The target was the transcription/translation regulatory transformer protein RfaH from Litorivicinus lipolyticus.

Target sequence: MQTHDGWLVIMSKPKAELDAKHQLGNQGFDVYLPMRPARARSQTPAQPVPLFPRYLFARLTAAAPSVMPIRSTRGVSQVVRFGTQMAWATDPLIQQIQEFEARLLAAGTPGRFKSGDRAEVLSGPFAGVTADVLKSDEARVVLLLTILGGQQPVSFNADILAPV

Starting minibinder sequence: QEEEEKEERAARRMYYILQFMQAFQEVMKKAPKKKRKKLRKAFIGALLKMVLEMEREEEEEEEQ

The predicted pose of the binder on its target:
Amino acid sequence: MQTHDGWLVIMSKPKAELDAKHQLGNQGFDVYLPMRPARARSQTPAQPVPLFPRYLFARLTAAAPSVMPIRSTRGVSQVVRFGTQMAWATDPLIQQIQEFEARLLAAGTPGRFKSGDRAEVLSGPFAGVTADVLKSDEARVVLLLTILGGQQPVSFNADILAPV
Amino acid sequence: QEEEEKEERAARRMYYILQFMQAFQEVMKKAPKKKRKKLRKAFIGALLKMVLEMEREEEEEEEQ
Repeated sequence: MQTHDGWLVIMSKPKAELDAKHQLGNQGFDVYLPMRPARARSQTPAQPVPLFPRYLFARLTAAAPSVMPIRSTRGVSQVVRFGTQMAWATDPLIQQIQEFEARLLAAGTPGRFKSGDRAEVLSGPFAGVTADVLKSDEARVVLLLTILGGQQPVSFNADILAPV
Repeated sequence: QEEEEKEERAARRMYYILQFMQAFQEVMKKAPKKKRKKLRKAFIGALLKMVLEMEREEEEEEEQ
């Protein structure tokens, strides 16, 4: 029996990363789902989100020695391939991801915006509006909106903004 | 059929991220010690941009 020393790269169904992790763990796989802080909701502690949306890693174990059941596991869409071969992430690559995860968990996810950037609002009552970023932190971005001929600072969750 | 194309594009994006990370490991093995901190900082910045763009693209596809 050939065993692989690395980690398979697993694509989950949309927003099913935690479900896939749980179901694969129940089958005996060693499962790593890297996480990061959400670019926060300002007043409430945010739950972590998957670092790579739709991706997690699974390692074969004595209790789960075969890749065959992975694709049919609840929450799993596919096992990622490079060309015709299944993708195996090496232990050093996983360690590198773990170090990146740890940095983000310790320091927070940096904001995508700084003062002077332009941003577009993607959802909510101001969807479609573009404006200058006045200031920002990890979770909140203050845009300077022009309303009825006047400029007003309005705070937004960074997750609903895009750079222009 | 259309879902398969979206998943193939997403798998390709993840492939490139992993290849970028592996290439960086090789760069760091060969880098002079005094340049490693600057290289790591640049790598972390680039990886973060890739990750955040991946999140935005996934959100756009769900809305459509």

All structures and outcomes here reflect a computer model's prediction of the interface; none was measured in a laboratory.

## Variant 1

With proline in place of Glu58 and phenylalanine in place of Glu59, the binder's modelled interaction became much weaker. Neither new residue held a steady contact, and binder Glu62 lost its salt bridge to target Lys15. Proline may have disturbed the end of the second helix. The starting design remained the parent.

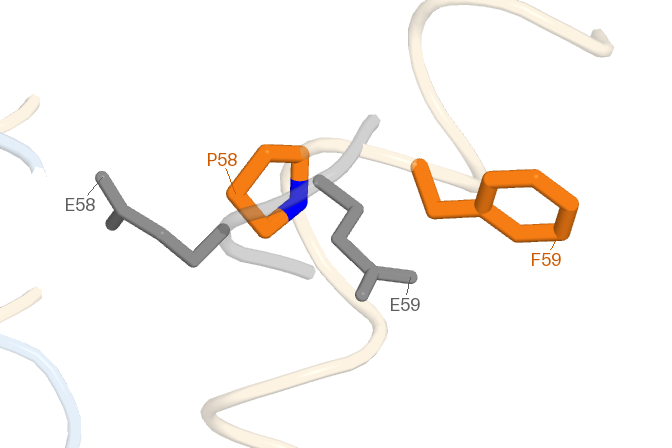
Proline in place of Glu58 and phenylalanine in place of Glu59, with the parent laid onto the new pose: old side chains are gray, new ones orange, and target residues, blue elsewhere, too distant to draw. Throughout, dashed lines are the polar contacts of just the one model drawn; the text counts only contacts that most of the models share.

## Variant 2

Leucine in place of Glu55, histidine in place of Arg56 and aspartate in place of Glu58 sent computed binding sharply down. The variant could not be placed reliably on the target. In the parent, Glu55 formed salt bridges with target Arg36 and Arg39, which an uncharged leucine could not preserve.

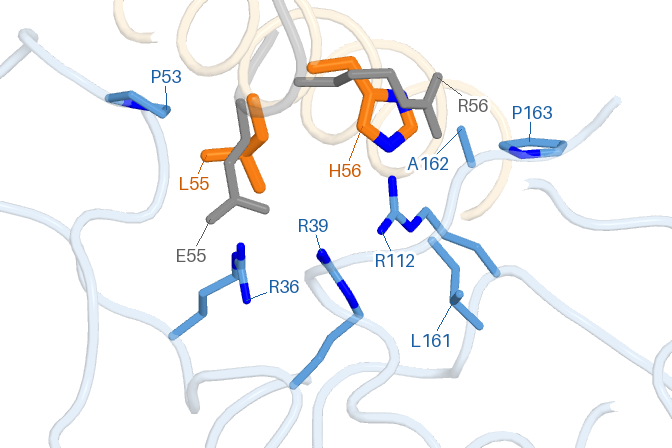
Leucine in place of Glu55 and histidine in place of Arg56, overlaid on the parent's pose near target Arg36, Arg39 and Arg112.

## Variant 3

Serine in place of Tyr15, phenylalanine in place of Met21 and asparagine in place of Met54 were together predicted to be strongly deleterious, leaving the pose uncertain. The parent's Tyr15 had rested against target Phe82, its Met21 against Leu93, Gln96 and Ile97, and its Met54 against Phe52, Pro53 and Tyr55. Disturbing any of these largely nonpolar contacts could have been responsible.

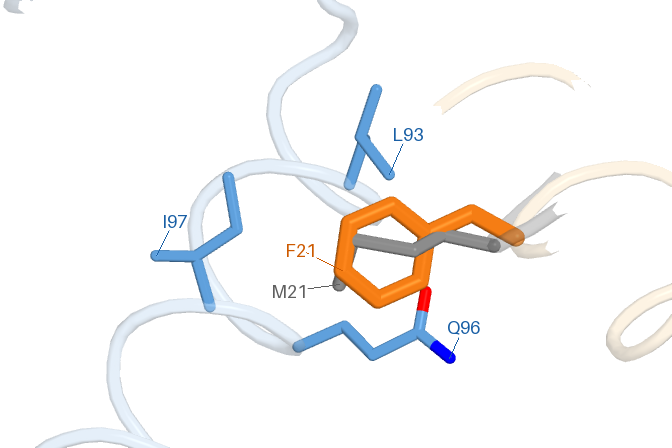
Phenylalanine in place of Met21, overlaid on the parent's pose beside target Leu93, Gln96 and Ile97.

## Variant 4

A variant with serine in place of Leu18, leucine in place of Val51 and proline in place of Glu62 was expected to be a much weaker binder. No dependable complex emerged. The mutations altered the binder residues facing target Leu93, the Leu51 and Phe52 pair, and Lys15, respectively, and their effects could not be separated.

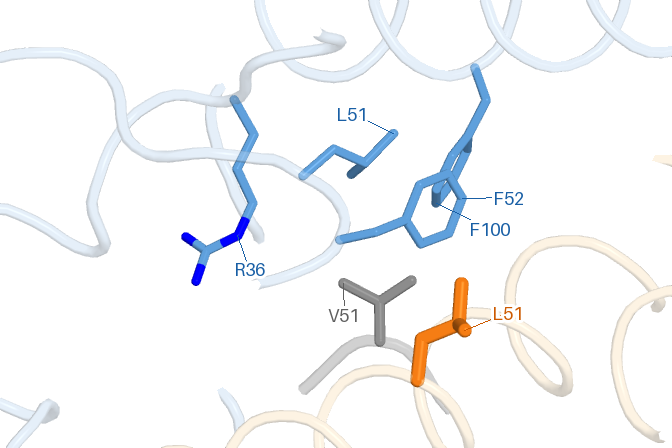
Leucine in place of Val51, superimposed on the parent's pose near target Leu51, Phe52 and Phe100.

## Variant 5

Arginine in place of Leu18, leucine in place of Met21 and asparagine in place of Leu47 greatly weakened the modelled interaction, and the binder's position was unresolved. The parent's Leu18 and Leu47 had covered target Leu93 and Phe100. Charged or polar groups probably suited these oily surfaces poorly, since burying them sacrifices interactions with water.

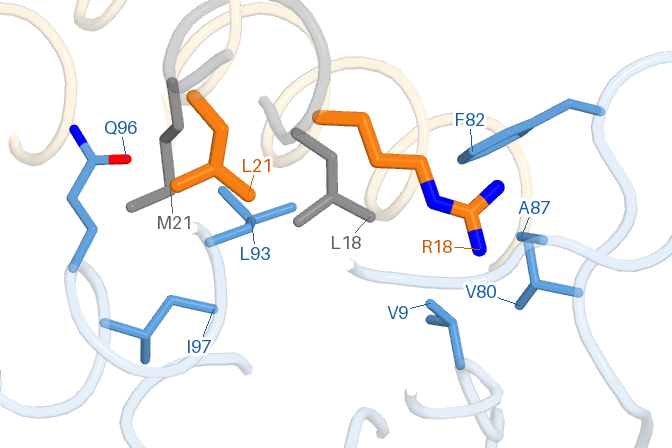
Arginine in place of Leu18 and leucine in place of Met21, overlaid on the parent's pose near target Phe82, Leu93 and Ile97.

## Variant 6

Leucine in place of both Tyr15 and Phe24, with serine in place of Glu62, was predicted to be neutral. Binder Leu15 kept the contact with target Phe82 and added Val80, while position 24 still only grazed target Gln96. The salt bridge to target Lys15 disappeared, so it was either dispensable or offset by the new packing. The parent was retained.

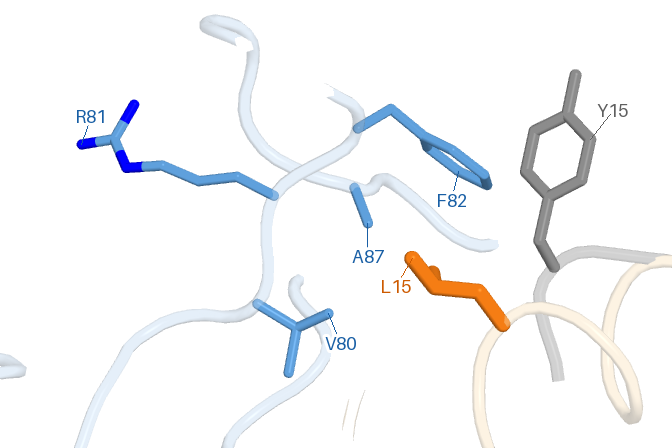
Leucine in place of Tyr15, beside target Val80, Arg81 and Phe82.

## Variant 7

With glutamine in place of Glu7 and isoleucine in place of Met54, computed binding fell steeply, and no trustworthy pose was found. Binder Glu7 had paired with target Arg54 and hydrogen-bonded to Ser77 and Gln78. Glutamine removed its charge, while branched isoleucine may have fitted against target Phe52 and Tyr55 less readily than flexible methionine.

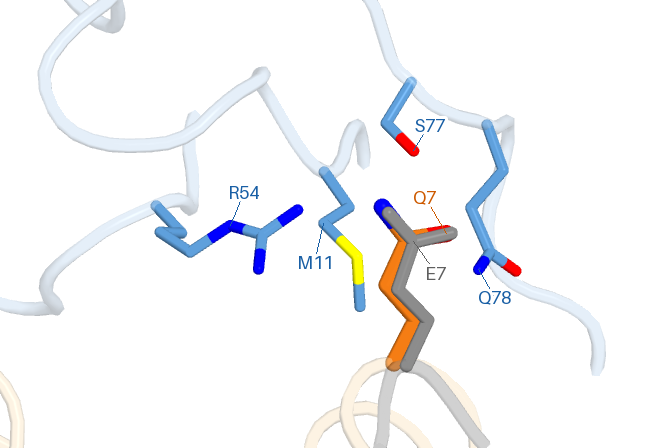
Glutamine in place of Glu7, superimposed on the parent's pose near target Arg54, Ser77 and Gln78.

## Variant 8

Lysine in place of Leu52 and leucine in place of Glu55 were predicted to be highly deleterious. The pose was unreliable, but the parent suggested an electrostatic cause: the mutations added a positive charge near target Arg39 and Arg112 and removed the acidic partner of Arg36 and Arg39.

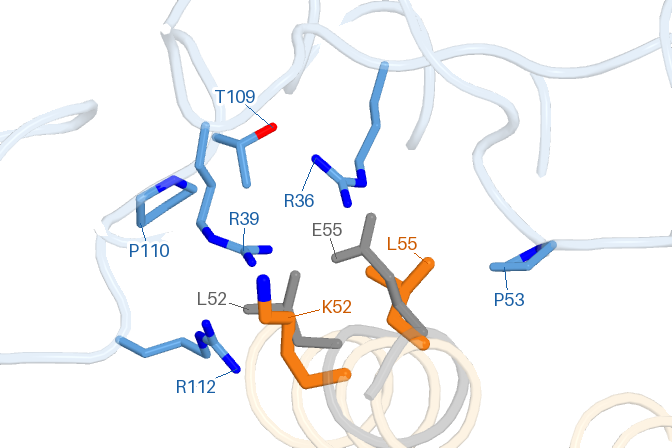
Lysine in place of Leu52 and leucine in place of Glu55, overlaid on the parent's pose near target Arg36, Arg39 and Arg112.

## Variant 9

Asparagine in place of Ala11 and phenylalanine in place of Met14 made the modelled interaction much stronger. Binder Asn11 kept alanine's backbone hydrogen bond to target Tyr55, added hydrogen bonds to Tyr55 and Gln78, and touched Val80. Binder Phe14 retained contact with target Phe52 and Tyr55 while reaching Val9 and Phe57. Either the polar network or the broader packing could have helped, and this variant became the parent.

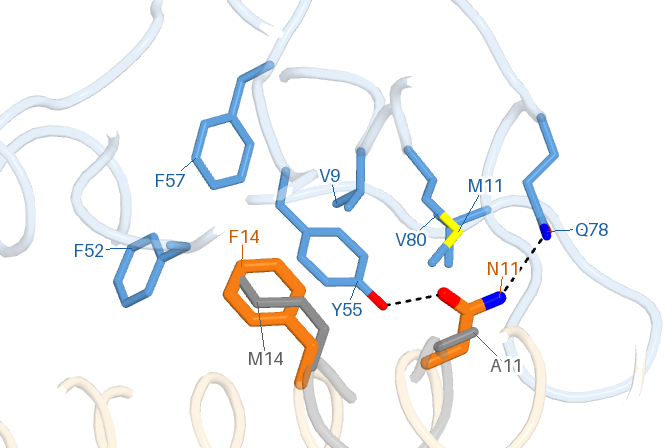
Asparagine in place of Ala11 and phenylalanine in place of Met14, among target Val9, Tyr55, Phe57 and Gln78.

## Variant 10

Isoleucine in place of Phe14, phenylalanine in place of Glu55 and aspartate in place of Glu62 lowered computed binding. Binder Ile14 gained target Phe82 but lost Val9 and Phe57, and binder Asp62 kept the bridge to target Lys15. Binder Phe55 traded the arginine salt bridges for contact with target Phe52 and Pro53, plausibly a poor exchange.

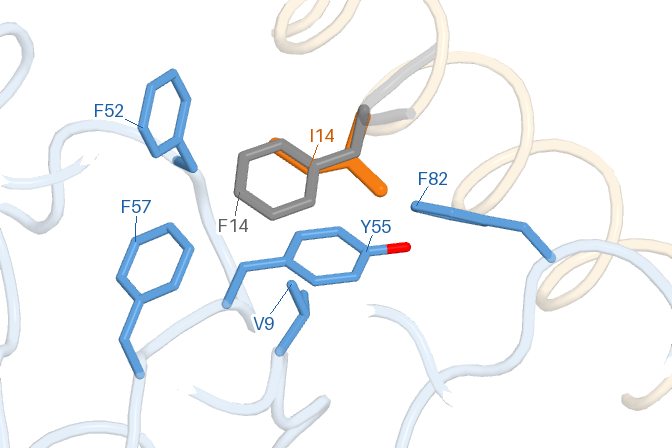
Isoleucine in place of Phe14, near target Phe52, Tyr55 and Phe82.

## Variant 11

Methionine in place of Phe14 and tyrosine in place of Leu52 left computed binding about the same, and neither was kept. Binder Met14 gave up target Val9 and Phe57, whereas binder Tyr52 reached beyond target Arg39 to Arg36 and Glu138. The changes may have cancelled, or each may have mattered little.

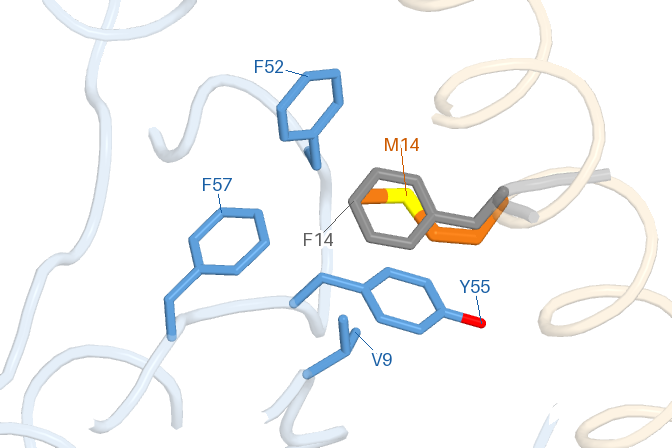
Methionine in place of Phe14, near target Val9, Phe52, Tyr55 and Phe57.

## Variant 12

With aspartate in place of both Gln22 and Glu55, and valine in place of Leu52, the design was expected to be a weaker binder. All the replacements were shorter, so lost reach was a plausible cause. Binder Asp22 only brushed target Leu93, binder Val52 lost target Arg39, and binder Asp55 paired with target Arg36 but no longer Arg39.

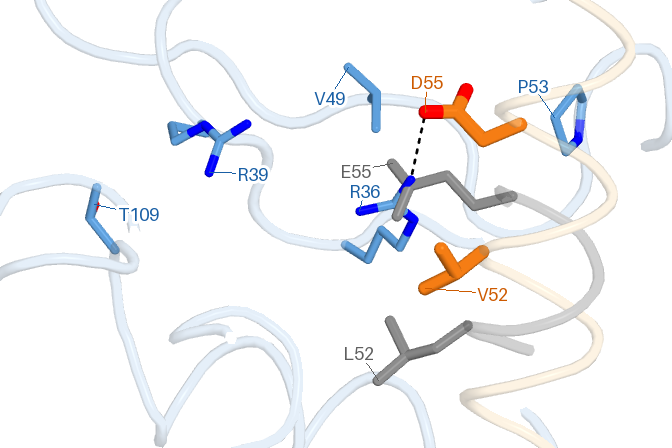
Aspartate in place of Glu55 and valine in place of Leu52, near target Arg36 and Arg39.

## Variant 13

Isoleucine in place of Leu48 and phenylalanine in place of Val51 made the modelled interaction far weaker. Binder Ile48 lost target Pro110, although binder Phe51 added target Phe100 to the existing Leu51 and Phe52 contacts. Binder Ile44 and Leu52 also lost their contacts with target Arg103 and Arg39, suggesting that the bulky ring may have shifted the helix.

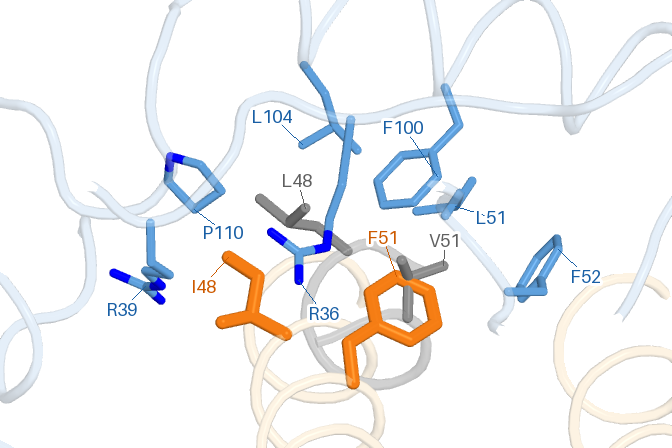
Phenylalanine in place of Val51 and isoleucine in place of Leu48, near target Phe52, Phe100 and Pro110.

## Variant 14

Arginine in place of both Tyr15 and Lys38, with aspartate in place of Ile44, was predicted to be beneficial. Binder Asp44 stayed against target Phe100 and turned a simple contact with Arg103 into a salt bridge, a plausible but untested source of the gain. Binder Arg15 still lay on target Phe82, and position 38 had no lasting contact before or after. All three mutations passed into the new parent.

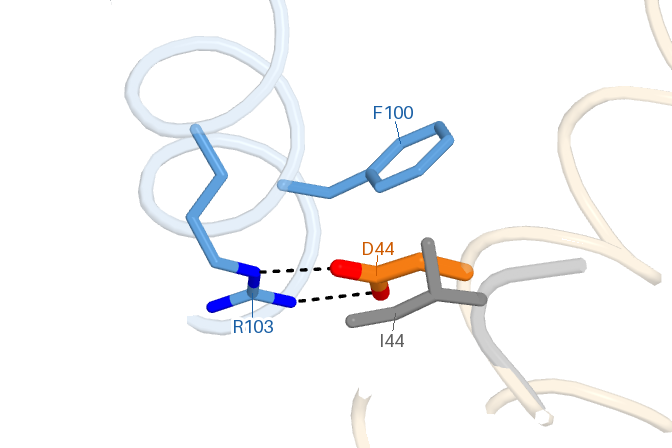
Aspartate in place of Ile44, beside target Phe100 and Arg103.

## Variant 15

Aspartate in place of Glu7 and tyrosine in place of Leu52 were together predicted to be neutral, so the parent stood. Binder Asp7 kept the salt bridge to target Arg54 but lost the hydrogen bonds to Ser77 and Gln78. Where binder Leu52 had only skimmed target Arg36, tyrosine engaged Arg36 and Arg39 and hydrogen-bonded to Thr109, perhaps compensating.

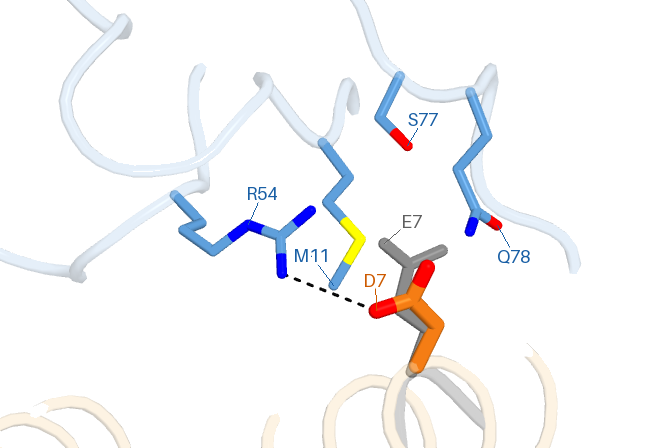
Aspartate in place of Glu7, near target Met11, Arg54, Ser77 and Gln78.

## Variant 16

With lysine in place of Ala10, methionine in place of Phe14 and serine in place of Phe24, computed binding went up, and the mutations were kept. Binder Lys10 preserved the backbone hydrogen bond to target Tyr55 and gained Met11, despite approaching the like-charged Arg54. Binder Met14 lost target Val9 and Phe57, position 24 remained peripheral, and binder Glu55 regained a bridge to target Arg39. These mixed changes did not clearly explain the gain.

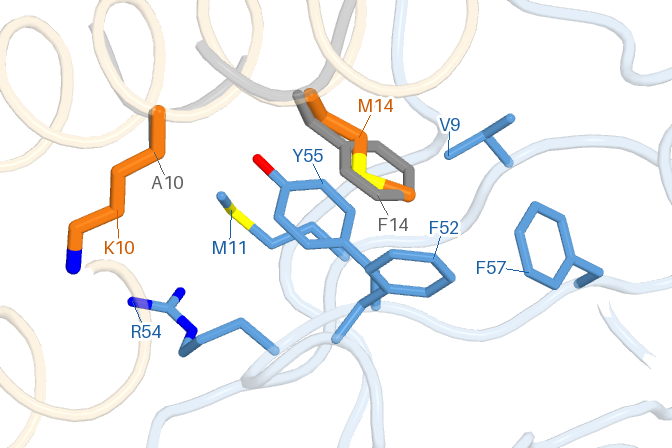
Lysine in place of Ala10 and methionine in place of Phe14, near target Met11, Phe52, Arg54 and Tyr55.

## The final design

Variant 16 was the best overall and was expected to be a much stronger binder than the starting design. It carried Lys10, Asn11, Arg15, Ser24, Arg38 and Asp44, with the original Met14 restored.

Final sequence: QEEEEKEERKNRRMRYILQFMQASQEVMKKAPKKKRKRLRKAFDGALLKMVLEMEREEEEEEEQ

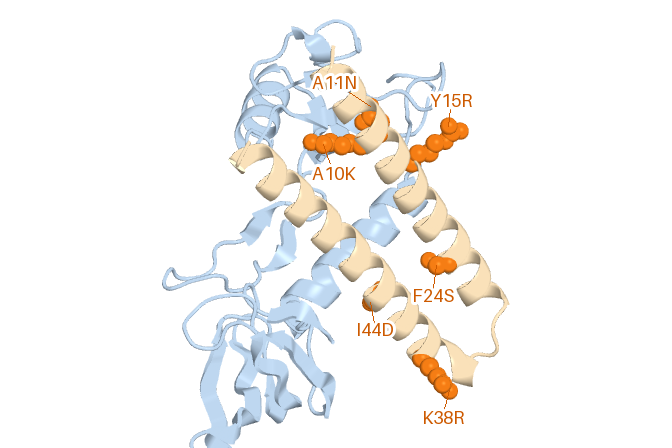
The final complex, with the target pale blue, the binder pale orange and side chains differing from the start as orange spheres.

The predictions favored a nonpolar binder core: positions 14, 51 and 54 around target Phe52, Leu18 and Met21 on target Leu93, and Leu47 and Leu48 on target Phe100 and Pro110. Position 14 accepted methionine or phenylalanine, and position 15 accepted tyrosine, leucine or arginine against target Phe82.

Around that core they favored matched polar groups: an acid at binder position 7 for target Arg54, asparagine at 11 for Tyr55 and Gln78, aspartate at 44 for Arg103, and glutamate at 55 for Arg36 and Arg39. Because mutations always came in groups, these individual preferences remained inferences. The predictions disfavored variants that made positions 18, 47 or 54 polar, removed or shortened the acid at 55, enlarged Val51, or put proline near the end of the second helix.